# A minibinder at the surface of a PaaI family thioesterase

Target, a PaaI family thioesterase from Gammaproteobacteria: MKPYRGGSVLTELEQGLQQARHFHDVLGYRQGDWEEGRAELLLDVQPYHLNFGGVIHGGVLTTLLDVVCAQAGLYCPYPDRVRMGITLSLTTTFTGQASGGTLRAVGTLRASGRKIFSSSGEVLDESGRLLAMGEATYRFRGGSESTEGIPRGERRVGRGDA

Starting binder, 84 residues: SEAEAIVQDMVNTQTPRSLVNYLRAMRREVKRENAKNARRLKRYARLILKALKQQRADGTSKYTEAQLDEHEAEAKAVIEEPIQ

Modelled complex:
């Protein structure tokens, strides 16, 4: 049986993948508020974010926690520069379920040394209900230890690839 | 240019709140940075202001008039912040 044209889940996913350059393009999250020590990500839930049971996949929530916790410690005010980190650990506790709407992930820097930082994070649905929470620890990549960062390549929102 | 492409992408993808906060953060960094880096931040603030004004003039902005007023004011504040 051929997929339905013009609106099928397969057609929408195929179109998105043709335009995607990086994982953040595939998943579709975007930058929310970002300041020193705090970051937000936003995700408009799509059918391909759902698991077989019709709720947002735990991997989606875990990815948002990883990225937002990293962004909270990788603040860079220079549009042409970036700070990057490597995830050393990430914990996720799933506390609720949702099937749609706009998710808001919030990351908060908790501790930072010269080479390593730790953040906490949470993911909320549109009503403010907590869906997931966690903690993560990262190591700065070379040159990312300072707010100046390193020259930006073609990367976009989700810098640091947490 | 690469700088203009980065700025255009930023203006096109940031929420109104995130762009304001980014500009306020740039202003704070102008206060803290050496003169070279402060001038770099001001250069990007000028490019952001230019992009906002162009989109306003040609009707392609995703921001409301009130949001544009606030964003342009914050960009000007970065540009005008004294270098230490």

The site spans the target's strand residues G32 to E35, the adjoining E36, a loop from Y75 to R81, and loop residues T147, E148 and R152. Three binder helices face it. All structures and binding outcomes here come from computation, not measurement. Each round mutates the baseline, the best design so far, and is compared with it.

## Helices 2 and 3 along the strand and loop

Round 1. If E to F at position 2 and S to L at position 18 are introduced, the predicted verdict for binding is impairment. Binder E2 only grazes target R152, but S18 rests on target G32 and makes a backbone hydrogen bond to D33. Leucine may crowd that strand, although the variant cannot be placed reliably enough to tell.

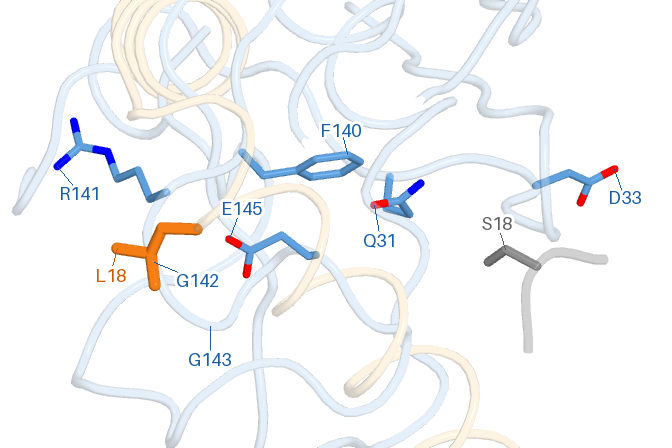
S to L at position 18, overlaid on the baseline pose near target Q31 and D33, with the old side chain gray, the new one orange and target residues blue. In every panel, a dashed line is a polar contact in that particular model; the text counts only contacts that most of the models share.

Round 2. According to the prediction, the variant with E to Y at position 29 and L to W at position 41 binds worse than the baseline. The original side chains lie against target P77 and Y78, respectively. The new pose is uncertain, but two large rings may overfill the space beside this loop, outweighing any relief from removing E29's charge near target E36.

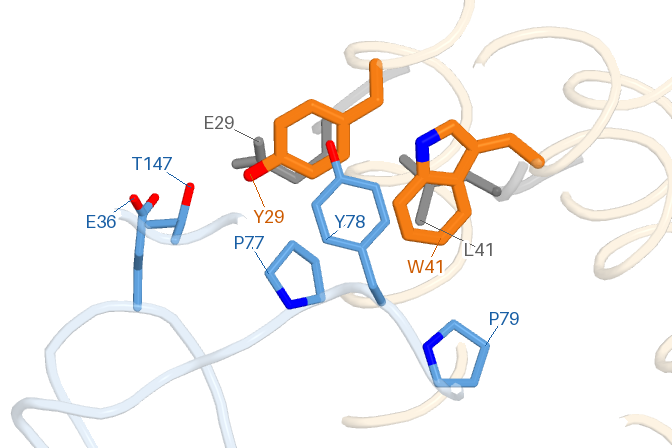
E to Y at position 29 and L to W at position 41, with target E36, P77 and Y78.

Round 3. When introduced together, M to G at position 26, R to K at position 40 and L to F at position 41 impair predicted binding. In the baseline, M26 covers target P79, L41 touches Y78, and R40 touches Y78 while forming a salt bridge with D80. No dependable pose emerges. Glycine removes a packing side chain and tends to destabilize helices, making it one plausible cause.

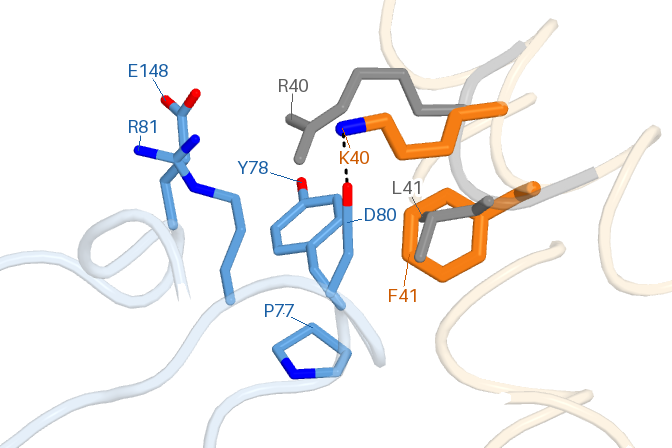
R to K at position 40 and L to F at position 41, with target Y78, D80 and R81.

Round 4. With Y to K at position 22 and E to A at position 33, predicted affinity rises sharply. Binder Y22 packs on target W34 and P77 and hydrogen-bonds to the C76 backbone, whereas K22 only brushes Y75 and C76. Alanine gives up the hydrogen bond and most of the packing that binder E33 has with target Y78, and S18 loses its bond to target D33.

These losses do not explain the gain. However, binder E29 now packs on target Y78 and hydrogen-bonds to it, suggesting that the mutations let helix 2 settle differently against the loop. Neither can be credited alone, and both enter the baseline.

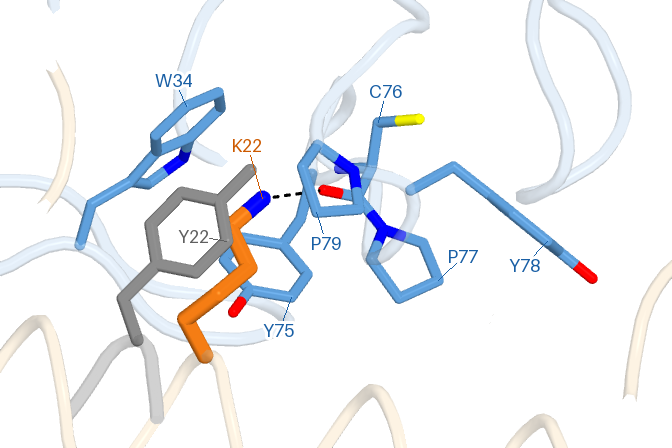
Y to K at position 22, with target W34, Y75, C76 and P77.

## The flanks of target Y78

Round 5. If Q to V at position 14, E to A at position 29 and R to K at position 40 are introduced, the predicted verdict is severe impairment. Binder Q14 has no lasting contact, and lysine keeps the charge of R40. Alanine, however, cannot make the hydrogen bonds from E29 to target Y78 and T147. Their loss is a reasonable suspect, though the variant's placement is unresolved.

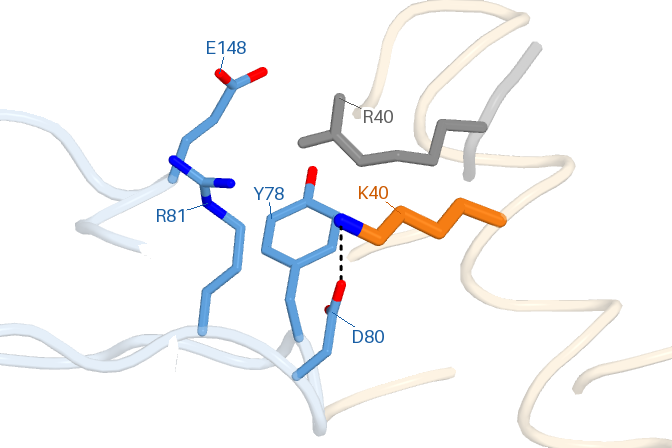
R to K at position 40, with target Y78, D80, R81 and E148.

Round 6. The variant with A to L at position 25, R to K at position 40 and L to I at position 41 is predicted to bind far worse than the baseline. Its pose is unreliable. Binder A25 already reaches target Y75 with just a methyl group, so leucine may not fit. The other mutations preserve charge or hydrophobicity but reshape the side chains against target Y78.

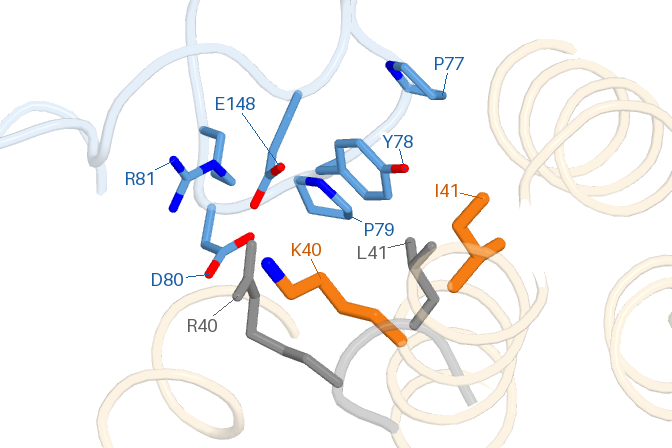
R to K at position 40 and L to I at position 41, with target Y78, P79 and D80.

Round 7. Introducing I to V at position 6, R to Y at position 28 and E to L at position 29 greatly impairs predicted binding. Valine shortens a side chain lying on target P79 and D80. Tyrosine lacks the charge for R28's salt bridge to target E36, and leucine lacks E29's hydrogen-bonding oxygens. Without a trustworthy pose, these possible costs cannot be separated.

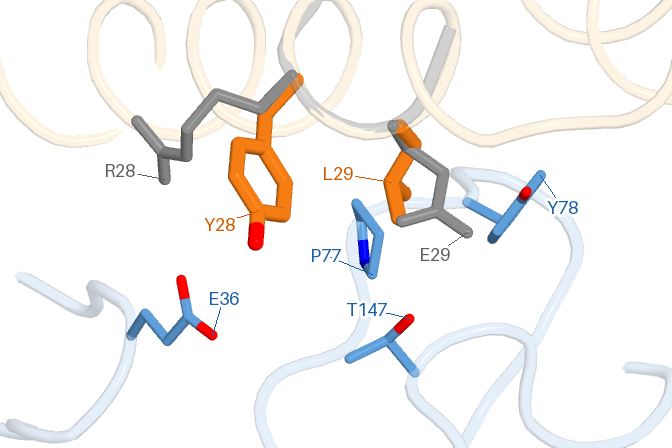
R to Y at position 28 and E to L at position 29, overlaid on the baseline pose near target E36, Y78 and T147.

## Along the target's acidic strand

Round 8. With S to T at position 18, A to S at position 25 and Y to E at position 44, predicted affinity falls steeply. In the baseline, S18 skims target G32 to W34, A25 meets Y75, and Y44 covers P79 and D80. The model finds no convincing arrangement for the variant. Replacing a ring with a negative charge beside target D80 is plausibly the most disruptive mutation.

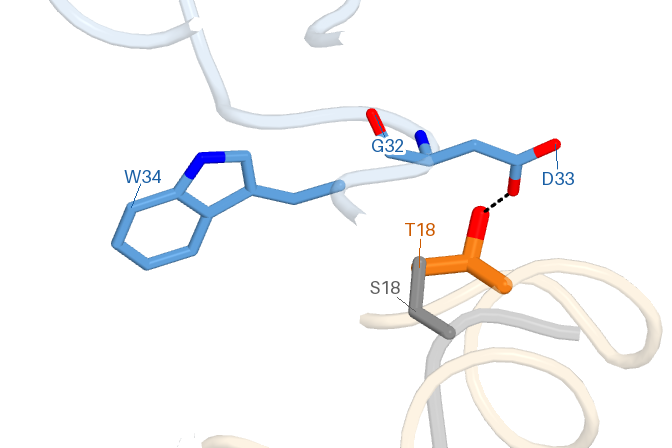
S to T at position 18, with target G32, D33 and W34.

Round 9. If S to H at position 18, R to L at position 32 and L to I at position 41 are introduced, the predicted verdict is major impairment. Histidine adds bulk by the target strand, leucine cannot reproduce binder R32's hydrogen bond to target T147, and isoleucine moves a branch beside Y78. The pose is too uncertain to show which matters.

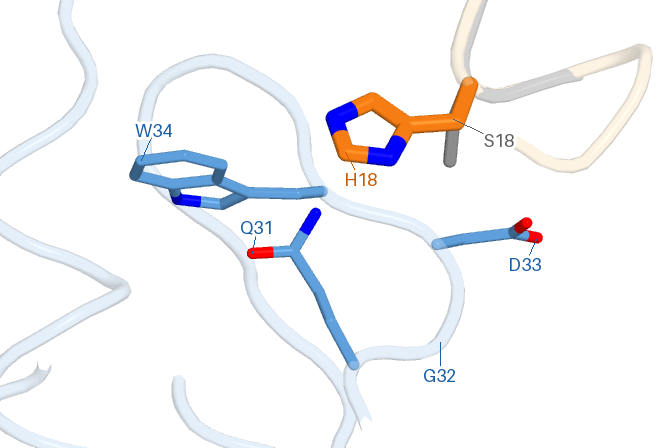
S to H at position 18, overlaid on the baseline pose near target Q31 to W34.

Round 10. According to the prediction, the variant with E to D at position 2, R to M at position 17 and N to Y at position 21 binds far worse. Binder E2 makes no steady contact, R17 forms salt bridges with target D33 and E35, and N21 lies against E35. No reliable placement results. Methionine offers these acids no polar partner, and tyrosine may be too large at 21.

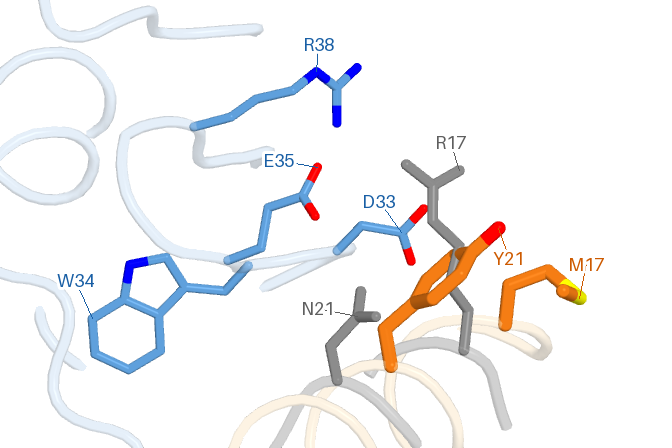
R to M at position 17 and N to Y at position 21, with target D33, E35 and R38.

Round 11. In this binder, S to T at position 18 and L to E at position 41 strongly impair predicted binding. Threonine adds a branch near the target strand, while glutamate puts a charge where leucine packs on target Y78. Burying that charge could be costly, but the modelled complex is too doubtful to confirm it.

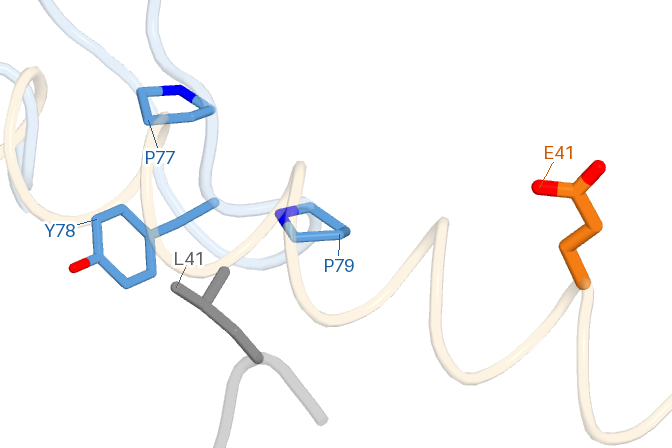
L to E at position 41, overlaid on the baseline pose near target P77, Y78 and P79.

Round 12. With R to Y at position 17, I to F at position 48 and K to E at position 53, predicted affinity rises substantially. Binder R17 pairs with target D33 and E35 but also sits near the positive R38. Y17 packs on both acids and hydrogen-bonds to E35, presumably keeping a polar link without the repulsion.

Binder F48 reaches target P79, where isoleucine has no steady contact, and aromatic rings generally pack well on proline. Position 53 stays out of contact. Elsewhere, binder S18 gains a hydrogen bond to the target's G32 backbone, and K22 a backbone hydrogen bond to Y75. All three mutations are carried forward, their separate contributions unknown.

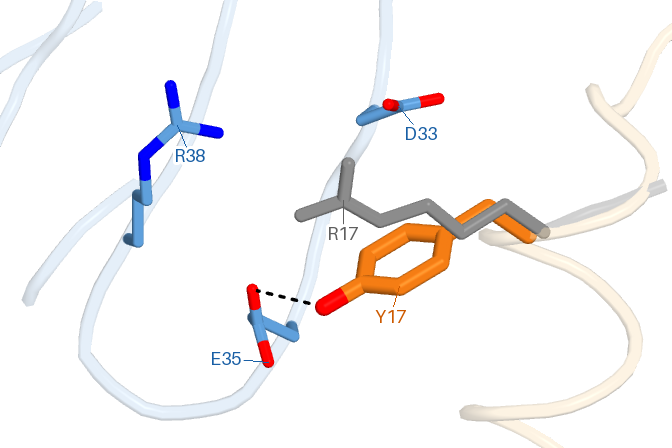
R to Y at position 17, with target D33, E35 and R38.

## Around target P79 and D80

Round 13. If Q to M at position 14, A to P at position 35 and Y to F at position 44 are introduced, the predicted verdict is improvement. Binder F44 keeps tyrosine's packing on target P79 and D80, suggesting that the hydroxyl is dispensable. Methionine loses the hydrogen bond Q14 now makes to target Q31, S18 loses its bond to G32, and binder position 35 remains out of contact. The contacts leave the gain unexplained, but all three mutations join the baseline.

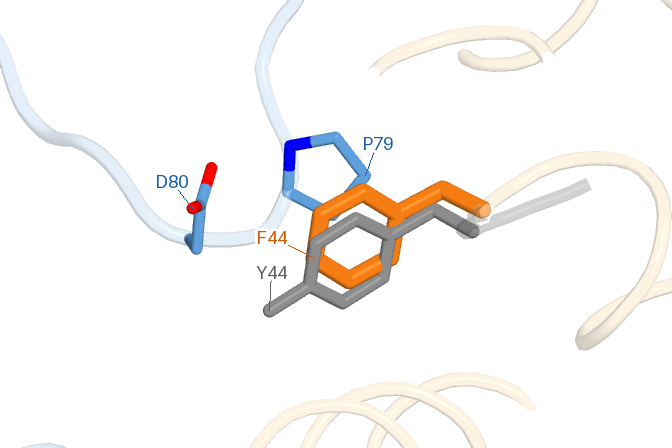
Y to F at position 44, with target P79 and D80.

Round 14. The variant with I to E at position 6, N to D at position 21 and M to I at position 26 is predicted to bind far worse. Binder I6 packs on target P79 and D80, N21 on E35, and M26 on P79. The variant has no dependable pose, but placing new acids beside both D80 and E35 would be expected to cause repulsion.

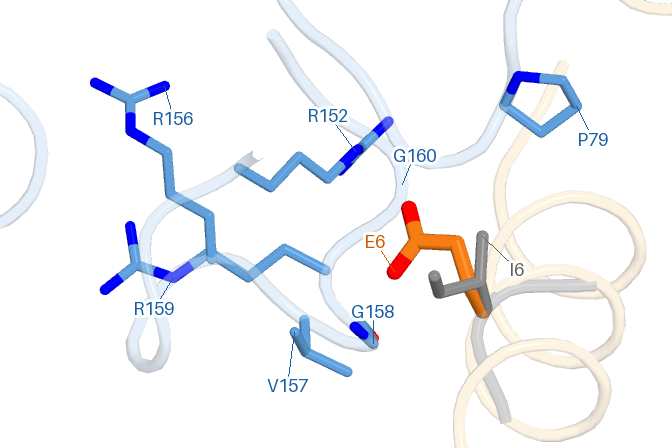
I to E at position 6, overlaid on the baseline pose near target P79, R152 and R156.

Round 15. When introduced into the baseline, Y to E at position 17 and F to M at position 48 greatly impair predicted binding. Both positions lose steady contact: 17 with target D33 and E35, and 48 with P79. Binder S18 also loses a hydrogen bond to the target's W34 backbone, N21 its packing on E35, and K22 its bond to Y75. The acidic strand probably repels glutamate, while methionine lacks a flat face for the proline.

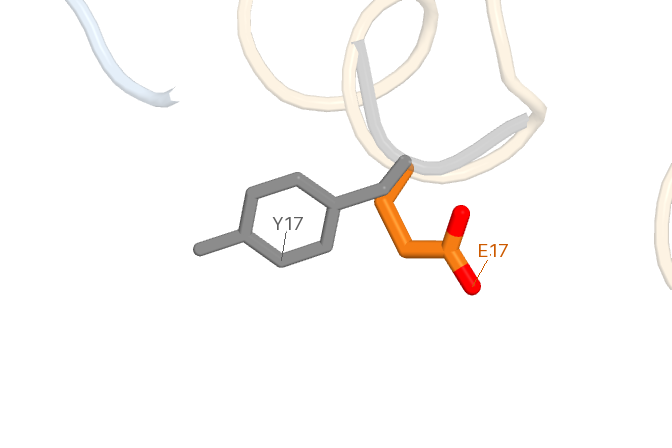
Y to E at position 17, with the baseline binder superimposed on the new pose.

Round 16. With Y to H at position 17, R to Y at position 40 and F to I at position 48, predicted affinity falls. Binder H17 still touches target D33 but loses E35, although N21 gains a hydrogen bond there. Y40 packs on and hydrogen-bonds to target D80, giving up arginine's salt bridge and its contact with Y78. I48 does not hold on to P79. The new polar contacts apparently fail to repay these losses.

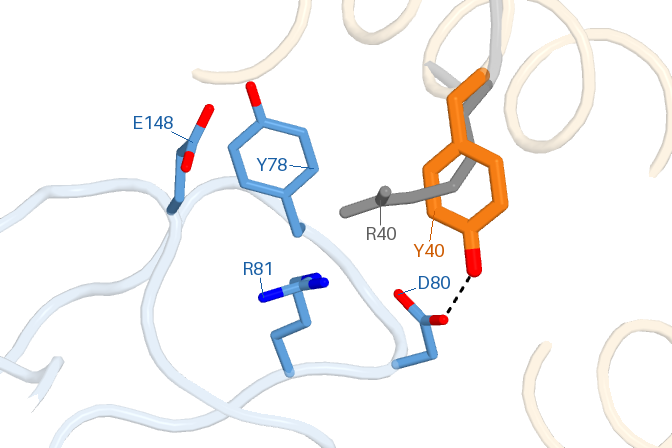
R to Y at position 40, with target Y78, D80 and R81.

Round 17. If T to G at position 13, N to Y at position 21 and M to W at position 26 are introduced, the predicted verdict is severe impairment. Position 13 makes no steady contact either way. Binder Y21 lies on target D33 instead of E35, while W26 keeps the P79 contact and hydrogen-bonds to the P77 backbone.

The binder shifts, perhaps to accommodate the larger rings. Its R32 gains a salt bridge to target E36, but M10 leaves P79, and T15 and Y17 lose their hydrogen bonds to target D33 and E35, respectively.

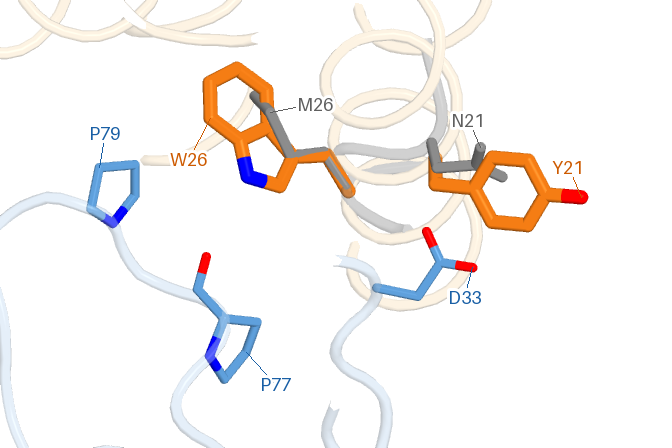
N to Y at position 21 and M to W at position 26, with target D33, P77 and P79 and the baseline binder superimposed on the new pose.

Round 18. According to the prediction, the variant with M to L at position 26 and R to E at position 40 binds far worse. Leucine reshapes the side chain against target P79, and glutamate reverses the charge that pairs with D80. Repulsion from D80 may outweigh any attraction to nearby target R81, although the pose remains undetermined.

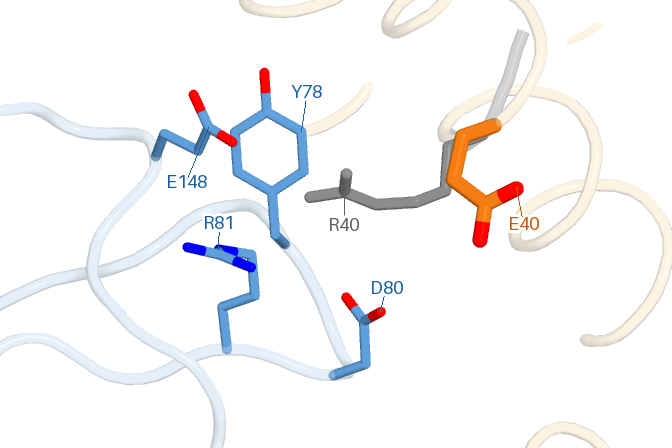
R to E at position 40, overlaid on the baseline pose near target Y78, D80 and R81.

## The whole interface

The best design is the product of round 13, which includes the mutations from rounds 4 and 12. It is predicted to bind far better than the starting binder, and its interface is modelled with confidence.

Final binder: SEAEAIVQDMVNTMTPYSLVNKLRAMRREVKRANPKNARRLKRFARLFLKALEQQRADGTSKYTEAQLDEHEAEAKAVIEEPIQ

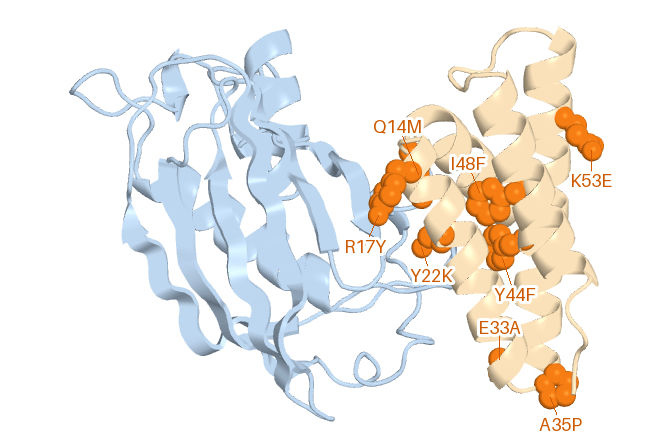
The final complex, with the target pale blue, the binder pale orange and side chains that differ from the start as orange spheres.

The predictions favor a nonpolar cradle for target P79, built from binder I6, M10, M26, F44 and F48. Around target Y78, they favor leucine packing at binder position 41, hydrogen bonding from glutamate at 29, and arginine at 40, which also pairs with target D80. Binder R28, R32 and N37 supply outlying polar links to target E36, T147 and E148, respectively.

Along helix 2, the favored design presents tyrosine at 17 to target D33 and E35, and keeps small side chains at 18, 21 and 25. It has lysine at 22 beside target Y75 to P77, together with alanine at binder position 33.

The predictions disfavor new acids facing target D33, E35 or D80, extra bulk at binder positions 18, 21, 25, 26 and 41, and loss of the rings at 44 and 48. Because every round combines mutations, these preferences are inferences about each position rather than isolated effects.